Designing a minibinder for the Gll0366 protein

How does a small helical protein grip a surface where charged groups and greasy side chains lie side by side? The site here, on the Gll0366 protein from Gloeobacterales, is built largely from loops and mixes carboxylates and backbone groups with leucine, proline and tryptophan. A binder has to cover the nonpolar parts while compensating the polar ones for any water they lose.

The target sequence: MNATGMQNKVRAGSAARVTPETPMVFEWQDRQIAVFNIEGRFCALDNLCPHKEAPLVDGKPVFEAGQMWVSCPWHRFLFDPATGRCDRSGFDTRAYPVTIEAGELYVWVC

The starting binder, 70 residues long: QLSEKEIEKIIEAEIAYIAEAIKNAKNSAAALKVIRKRIRTLYRLIYKLKNKKLKKKYKKLIKELMKGLP

Every structure and outcome here is a prediction, with no measured affinity behind it. The binder meets the target through its second and third helices and a terminal loop. Each design mutates the working design, meaning the best so far, and is compared with it.

1. It seems that R36L and R44V, placed together in the starting binder, are very unfavorable to predicted binding. The binder's Arg36 forms a salt bridge with target Glu53 and a hydrogen bond to the backbone of target His51, while its Arg44 pairs with target Glu27. Leucine and valine can do none of this, and no reliable complex emerges. The paired change leaves each mutation's share unknown.

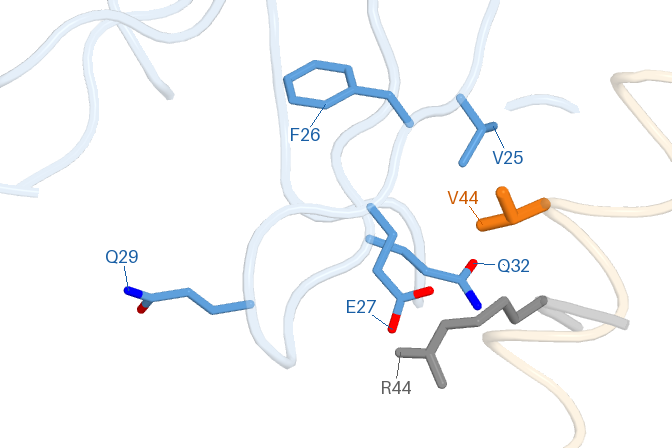
R44V near target Val25, Glu27 and Gln32, with the old side chain in gray, the new one in orange and target residues in blue. The close-ups each come from a single predicted structure, whose polar contacts are dashed; some don't hold up in repeat predictions, and the text doesn't count them.

2. With Y47L installed, the binder is expected to prove far inferior. Its Tyr47, on helix 2, lies against target Val25, Gln32 and Val57 and hydrogen-bonds to target Asn47. The mutant has no dependable placement, perhaps because leucine keeps the greasiness but lacks the ring's reach and hydroxyl.

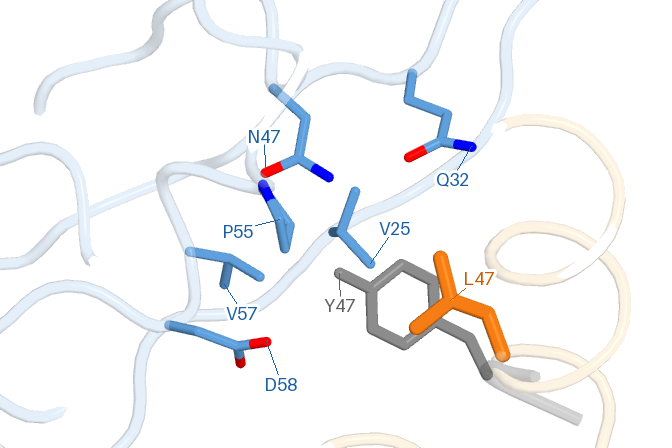
Y47L with target Val25, Gln32, Asn47 and Val57.

3. The L32H variant is predicted to bind more strongly than the starting binder. Neither leucine nor histidine at this helix 2 position touches the target steadily, although the binder's Arg40 now rests against target Glu53. The benefit may be indirect. L32H enters the working design.

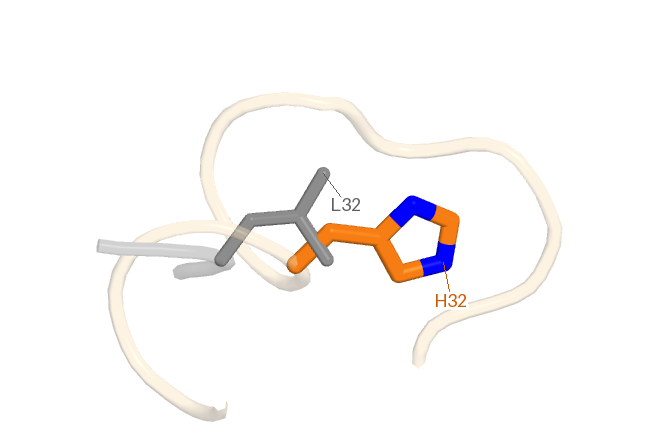
L32H, with no target residue close enough to draw.

4. Following Y43M, the modelled complex is much less stable. The binder's Tyr43, on helix 2, covers target Leu48, Glu53 and Pro55 and hydrogen-bonds to the Glu53 backbone. Methionine leaves the binding mode uncertain, plausibly because a flexible chain replaces neither the flat ring nor its hydroxyl.

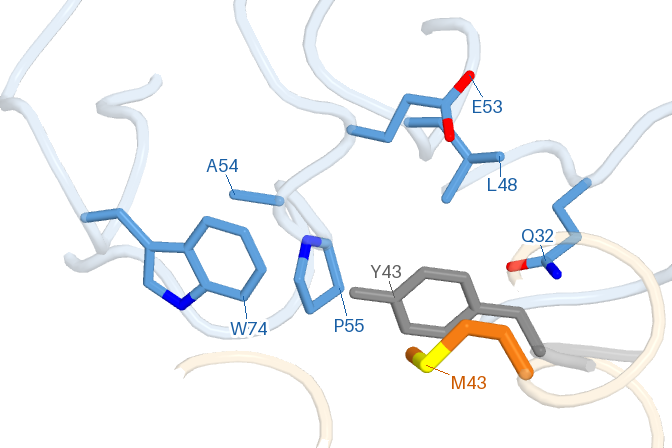
Y43M with target Leu48, Glu53 and Pro55.

5. It seems that I15V, placed in the working design, is favorable to predicted binding. This helix 1 position has no lasting target contact before or after. Elsewhere, the binder's Arg36 gains a hydrogen bond to the backbone of target Pro50, and its Arg40 stops leaning on target Glu53. Removing a methyl group may adjust how the helices sit, but the contacts give no direct explanation. I15V is kept.

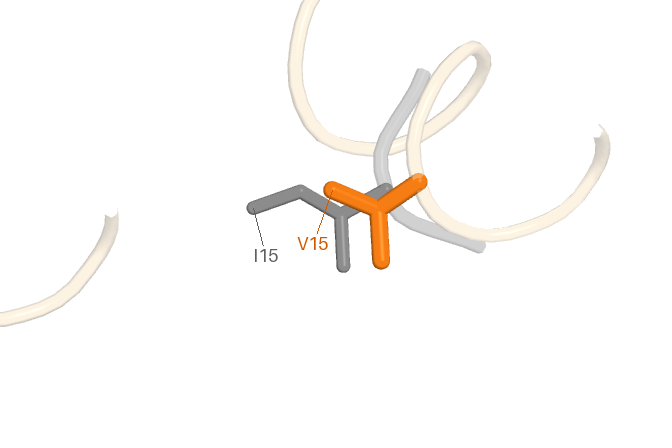
I15V, with no target residue within drawing range.

6. With Y47L installed alongside His32 and Val15, the binder is predicted to be much inferior. Here its Tyr47 touches target Val25 and Gln32 and still hydrogen-bonds to target Asn47. Leucine again yields no convincing complex, so the earlier gains apparently cannot cover for the tyrosine.

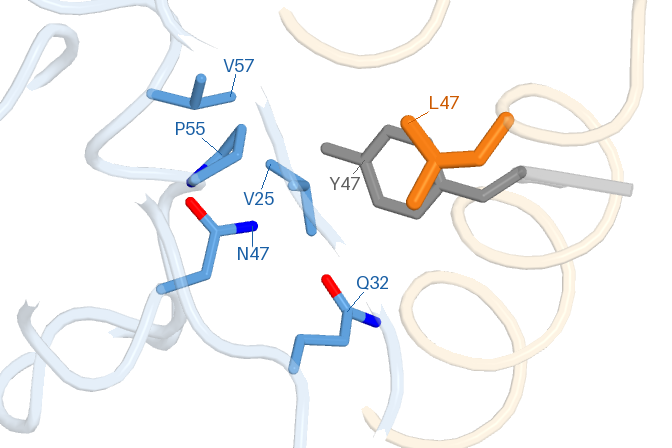
Y47L with target Val25, Gln32, Asn47 and Pro55.

7. The R36K variant is expected to bind more weakly than the working design. The binder's Lys36 still touches target Glu53, but lacks arginine's salt bridge and its hydrogen bonds to the backbone of target Pro50 and His51. Binder Ile39 also loses touch with Glu53, Tyr43 loses its backbone hydrogen bond, and Met66 leaves target Lys52. In this arrangement, arginine's branched hydrogen-bonding head seems to offer something that charge alone does not.

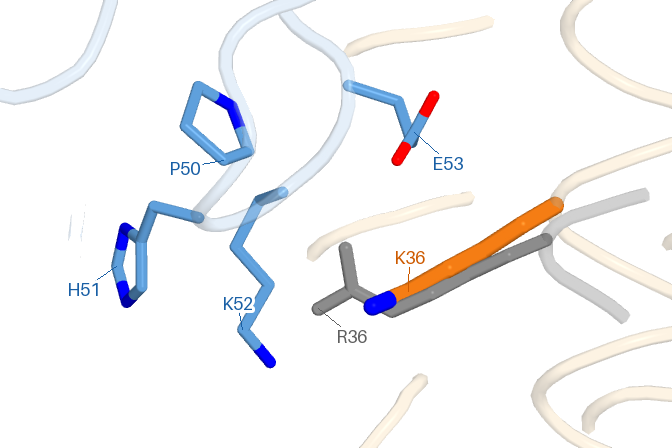
R36K with target Pro50, His51, Lys52 and Glu53.

8. Following R36K and Y43Q together, the computed complex is far less stable. The mutations remove both the arginine that engages target Pro50, His51 and Glu53 and the ring that covers target Leu48 and Pro55, and the binder finds no clear position. The drop exceeds that of R36K alone, which casts suspicion on the glutamine.

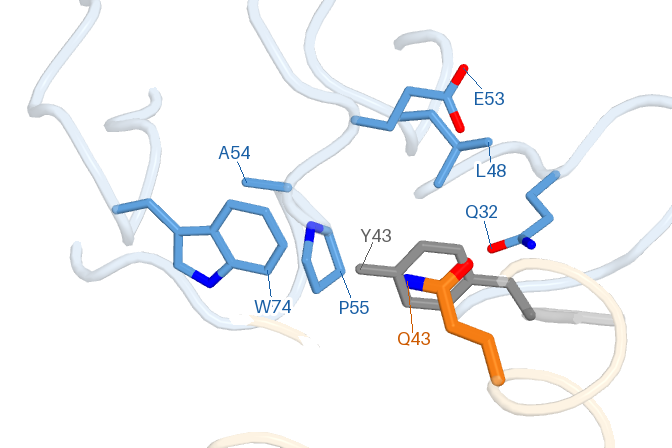
Y43Q with target Leu48, Glu53 and Pro55.

9. It seems that Y43Q by itself is strongly unfavorable to predicted binding. Glutamine could in principle hydrogen-bond to the backbone of target Glu53, but it is shorter than tyrosine and a poor cover for target Leu48 and Pro55. Like methionine, it gives no trustworthy complex, suggesting that the position needs the ring, the precisely placed hydroxyl, or both.

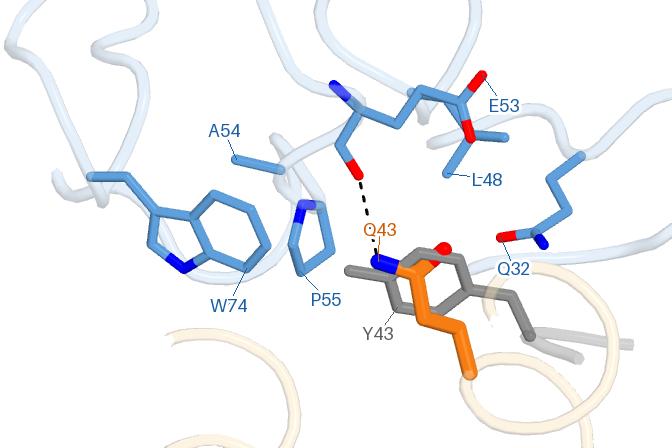
Y43Q with target Leu48, Glu53, Pro55 and Trp74.

10. With Y43Q and K48R installed, the binder is expected to prove greatly inferior. Its Lys48, on helix 2, has no steady partner on the target, and arginine there does not restore a well-defined complex. Losing Tyr43 is probably explanation enough.

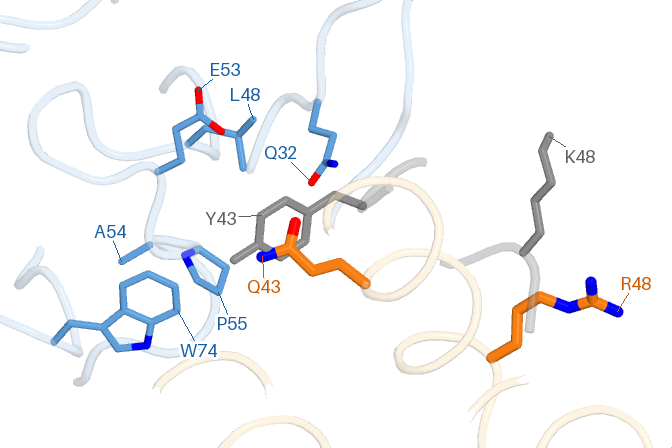
Y43Q and K48R, with target Gln32, Leu48, Glu53 and Pro55.

11. The K59R variant is predicted to bind far more weakly than the working design. The binder's Lys59, on helix 3, forms a salt bridge with target Asp58. Arginine keeps the charge, yet the complex becomes unresolved. Its bulkier head may fit badly, but the contacts do not account for so large a loss.

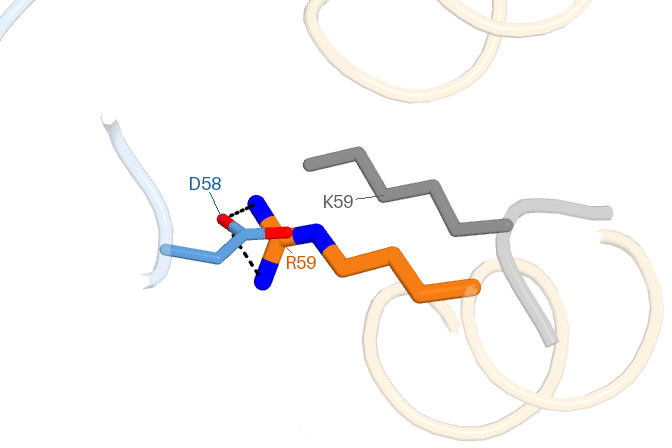
K59R with target Asp58.

12. Following R36K and I39M together, the modelled complex is more stable. On helix 2, the binder's Ile39 touches target Glu53, whereas the longer, unbranched Met39 reaches target Leu48 as well. Binder Lys36 also settles against Leu48, giving up arginine's bonds to target Pro50, His51 and Glu53. The interface rearranges around them: binder His32 now hydrogen-bonds to Glu53, binder Arg40 trades a salt bridge with Glu53 for the backbone of target Asp30, and binder Tyr47 leaves target Gln32 and Asn47. Since R36K alone was a setback, methionine looks like the helpful change. Both are carried forward.

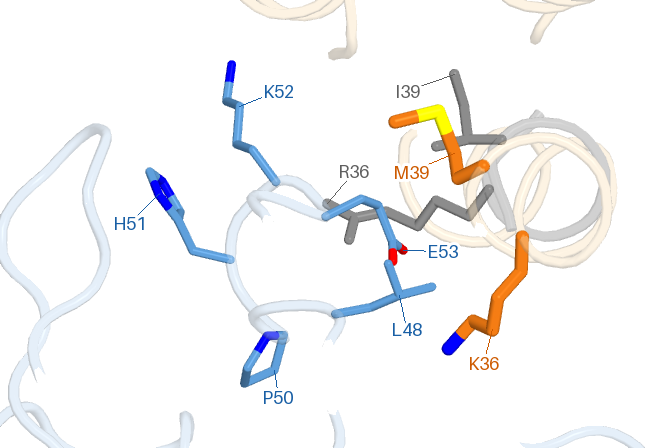
R36K and I39M with target Leu48, Pro50, His51 and Glu53.

13. It seems that the reversion K36R is inconsequential for predicted binding. Like lysine, the restored arginine simply lies against target Leu48, without its former polar bonds. This design isolates I39M and supports crediting it with the previous gain, since either basic residue now serves. The working design keeps Lys36.

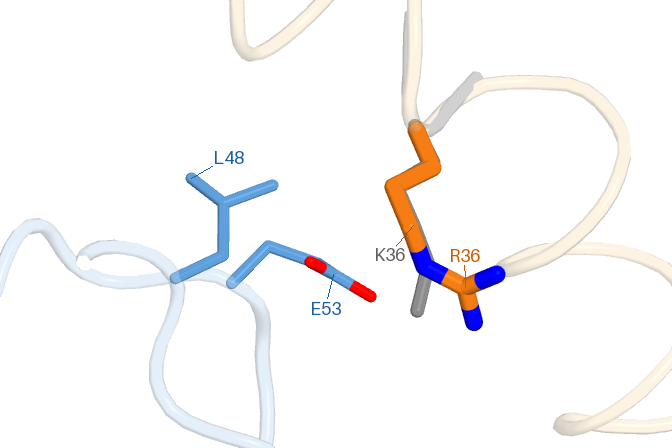
K36R with target Leu48 and Glu53.

14. With Y47L installed in the rearranged interface, the binder is predicted to be far inferior. Its Tyr47 now rests on target Val57 and Asp58 and hydrogen-bonds to the latter. Leucine again leaves the docking in doubt. The partners have changed, but the apparent need for a ring with a polar tip persists.

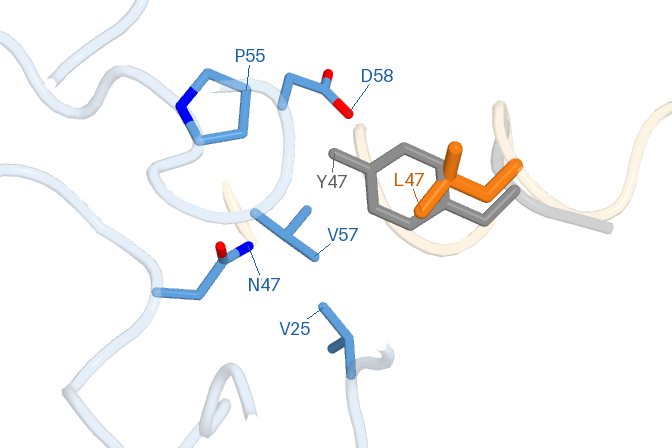
Y47L laid onto the earlier design's pose, with target Val25, Asn47, Val57 and Asp58.

15. The K48R variant is expected to bind on par with the working design. Neither side chain consistently reaches the target, and the charge is conserved. This fits with Y43Q being the damaging mutation in design 10. The binder keeps Lys48.

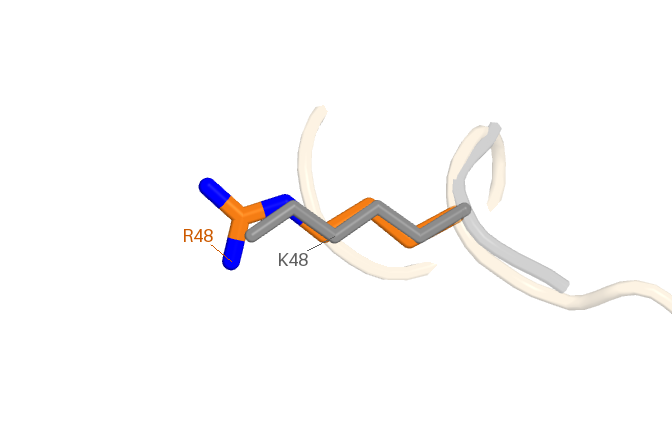
K48R, with no target residue near enough to show.

16. Following I62A, the computed complex is about equally stable. The binder's Ile62, on helix 3, sits against target Trp74, which alanine only grazes. Binder Lys36 gains contact with target Glu53 and binder Lys59 nestles against target Asp58, while binder His32 loses Glu53 and Met39 loses target Leu48. These shifts may offset each other, or the isoleucine may contribute little. Ile62 stays.

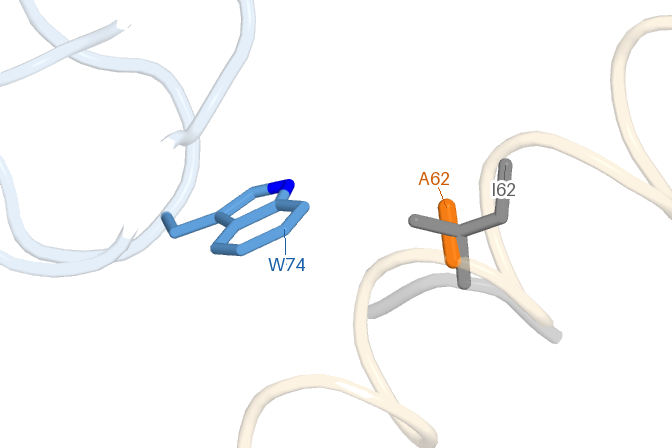
I62A with target Trp74.

17. It seems that I62Y, placed in the working design, is highly unfavorable to predicted binding. A large ring replaces the isoleucine beside target Trp74, and no credible complex results. Since alanine is tolerated, crowding is a likelier cause than the lost isoleucine contact.

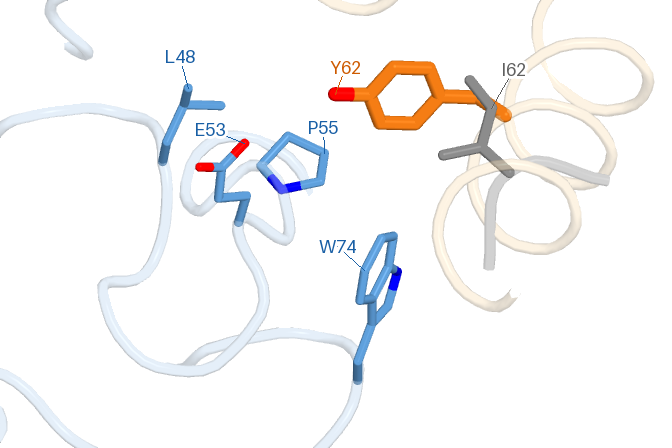
I62Y with target Leu48, Glu53, Pro55 and Trp74.

The best overall is design 12, carrying I15V, L32H, R36K and I39M. It is predicted to bind far better than the starting binder, with a confidently modelled interface.

Its sequence: QLSEKEIEKIIEAEVAYIAEAIKNAKNSAAAHKVIKKRMRTLYRLIYKLKNKKLKKKYKKLIKELMKGLP

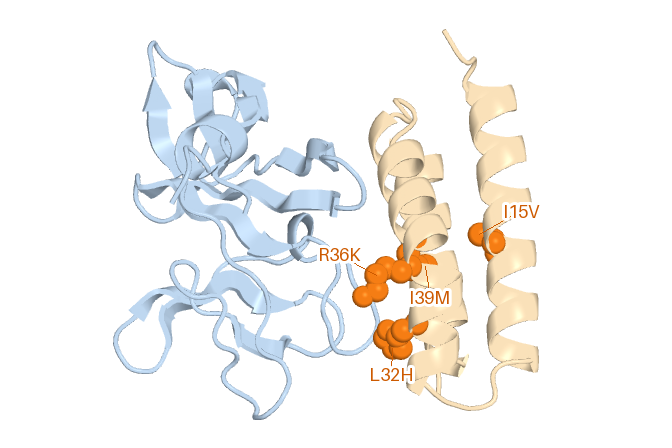
The final complex, with the target in pale blue, the binder in pale orange and the side chains that differ from the start as orange spheres.

So what does this target want? The predictions favor tyrosines at binder positions 43 and 47, each combining a nonpolar face with a hydrogen bond. Tyr43 covers target Leu48 and Pro55 and bonds to the Glu53 backbone, while Tyr47 finishes against target Val57 and Asp58. They also favor lysine at binder position 59, opposite Asp58, and a flexible methionine at 39, spanning Leu48 and Glu53. With that methionine present, binder position 36 accepts lysine or arginine.

The binder's His32 and Val15 are favored too, though both first help without steady target contact. Its Arg40 and Arg44 engage the target's Asp30 backbone and Glu27 respectively, and its Lys63 and Met66 lie against target Trp74, but none of these is tested alone. Binder position 62 appears to suit a small or medium aliphatic side chain. The changes the predictions warn against in the binder are leucine at 47, methionine or glutamine at 43, arginine at 59, tyrosine at 62, and making 36 and 44 nonpolar together.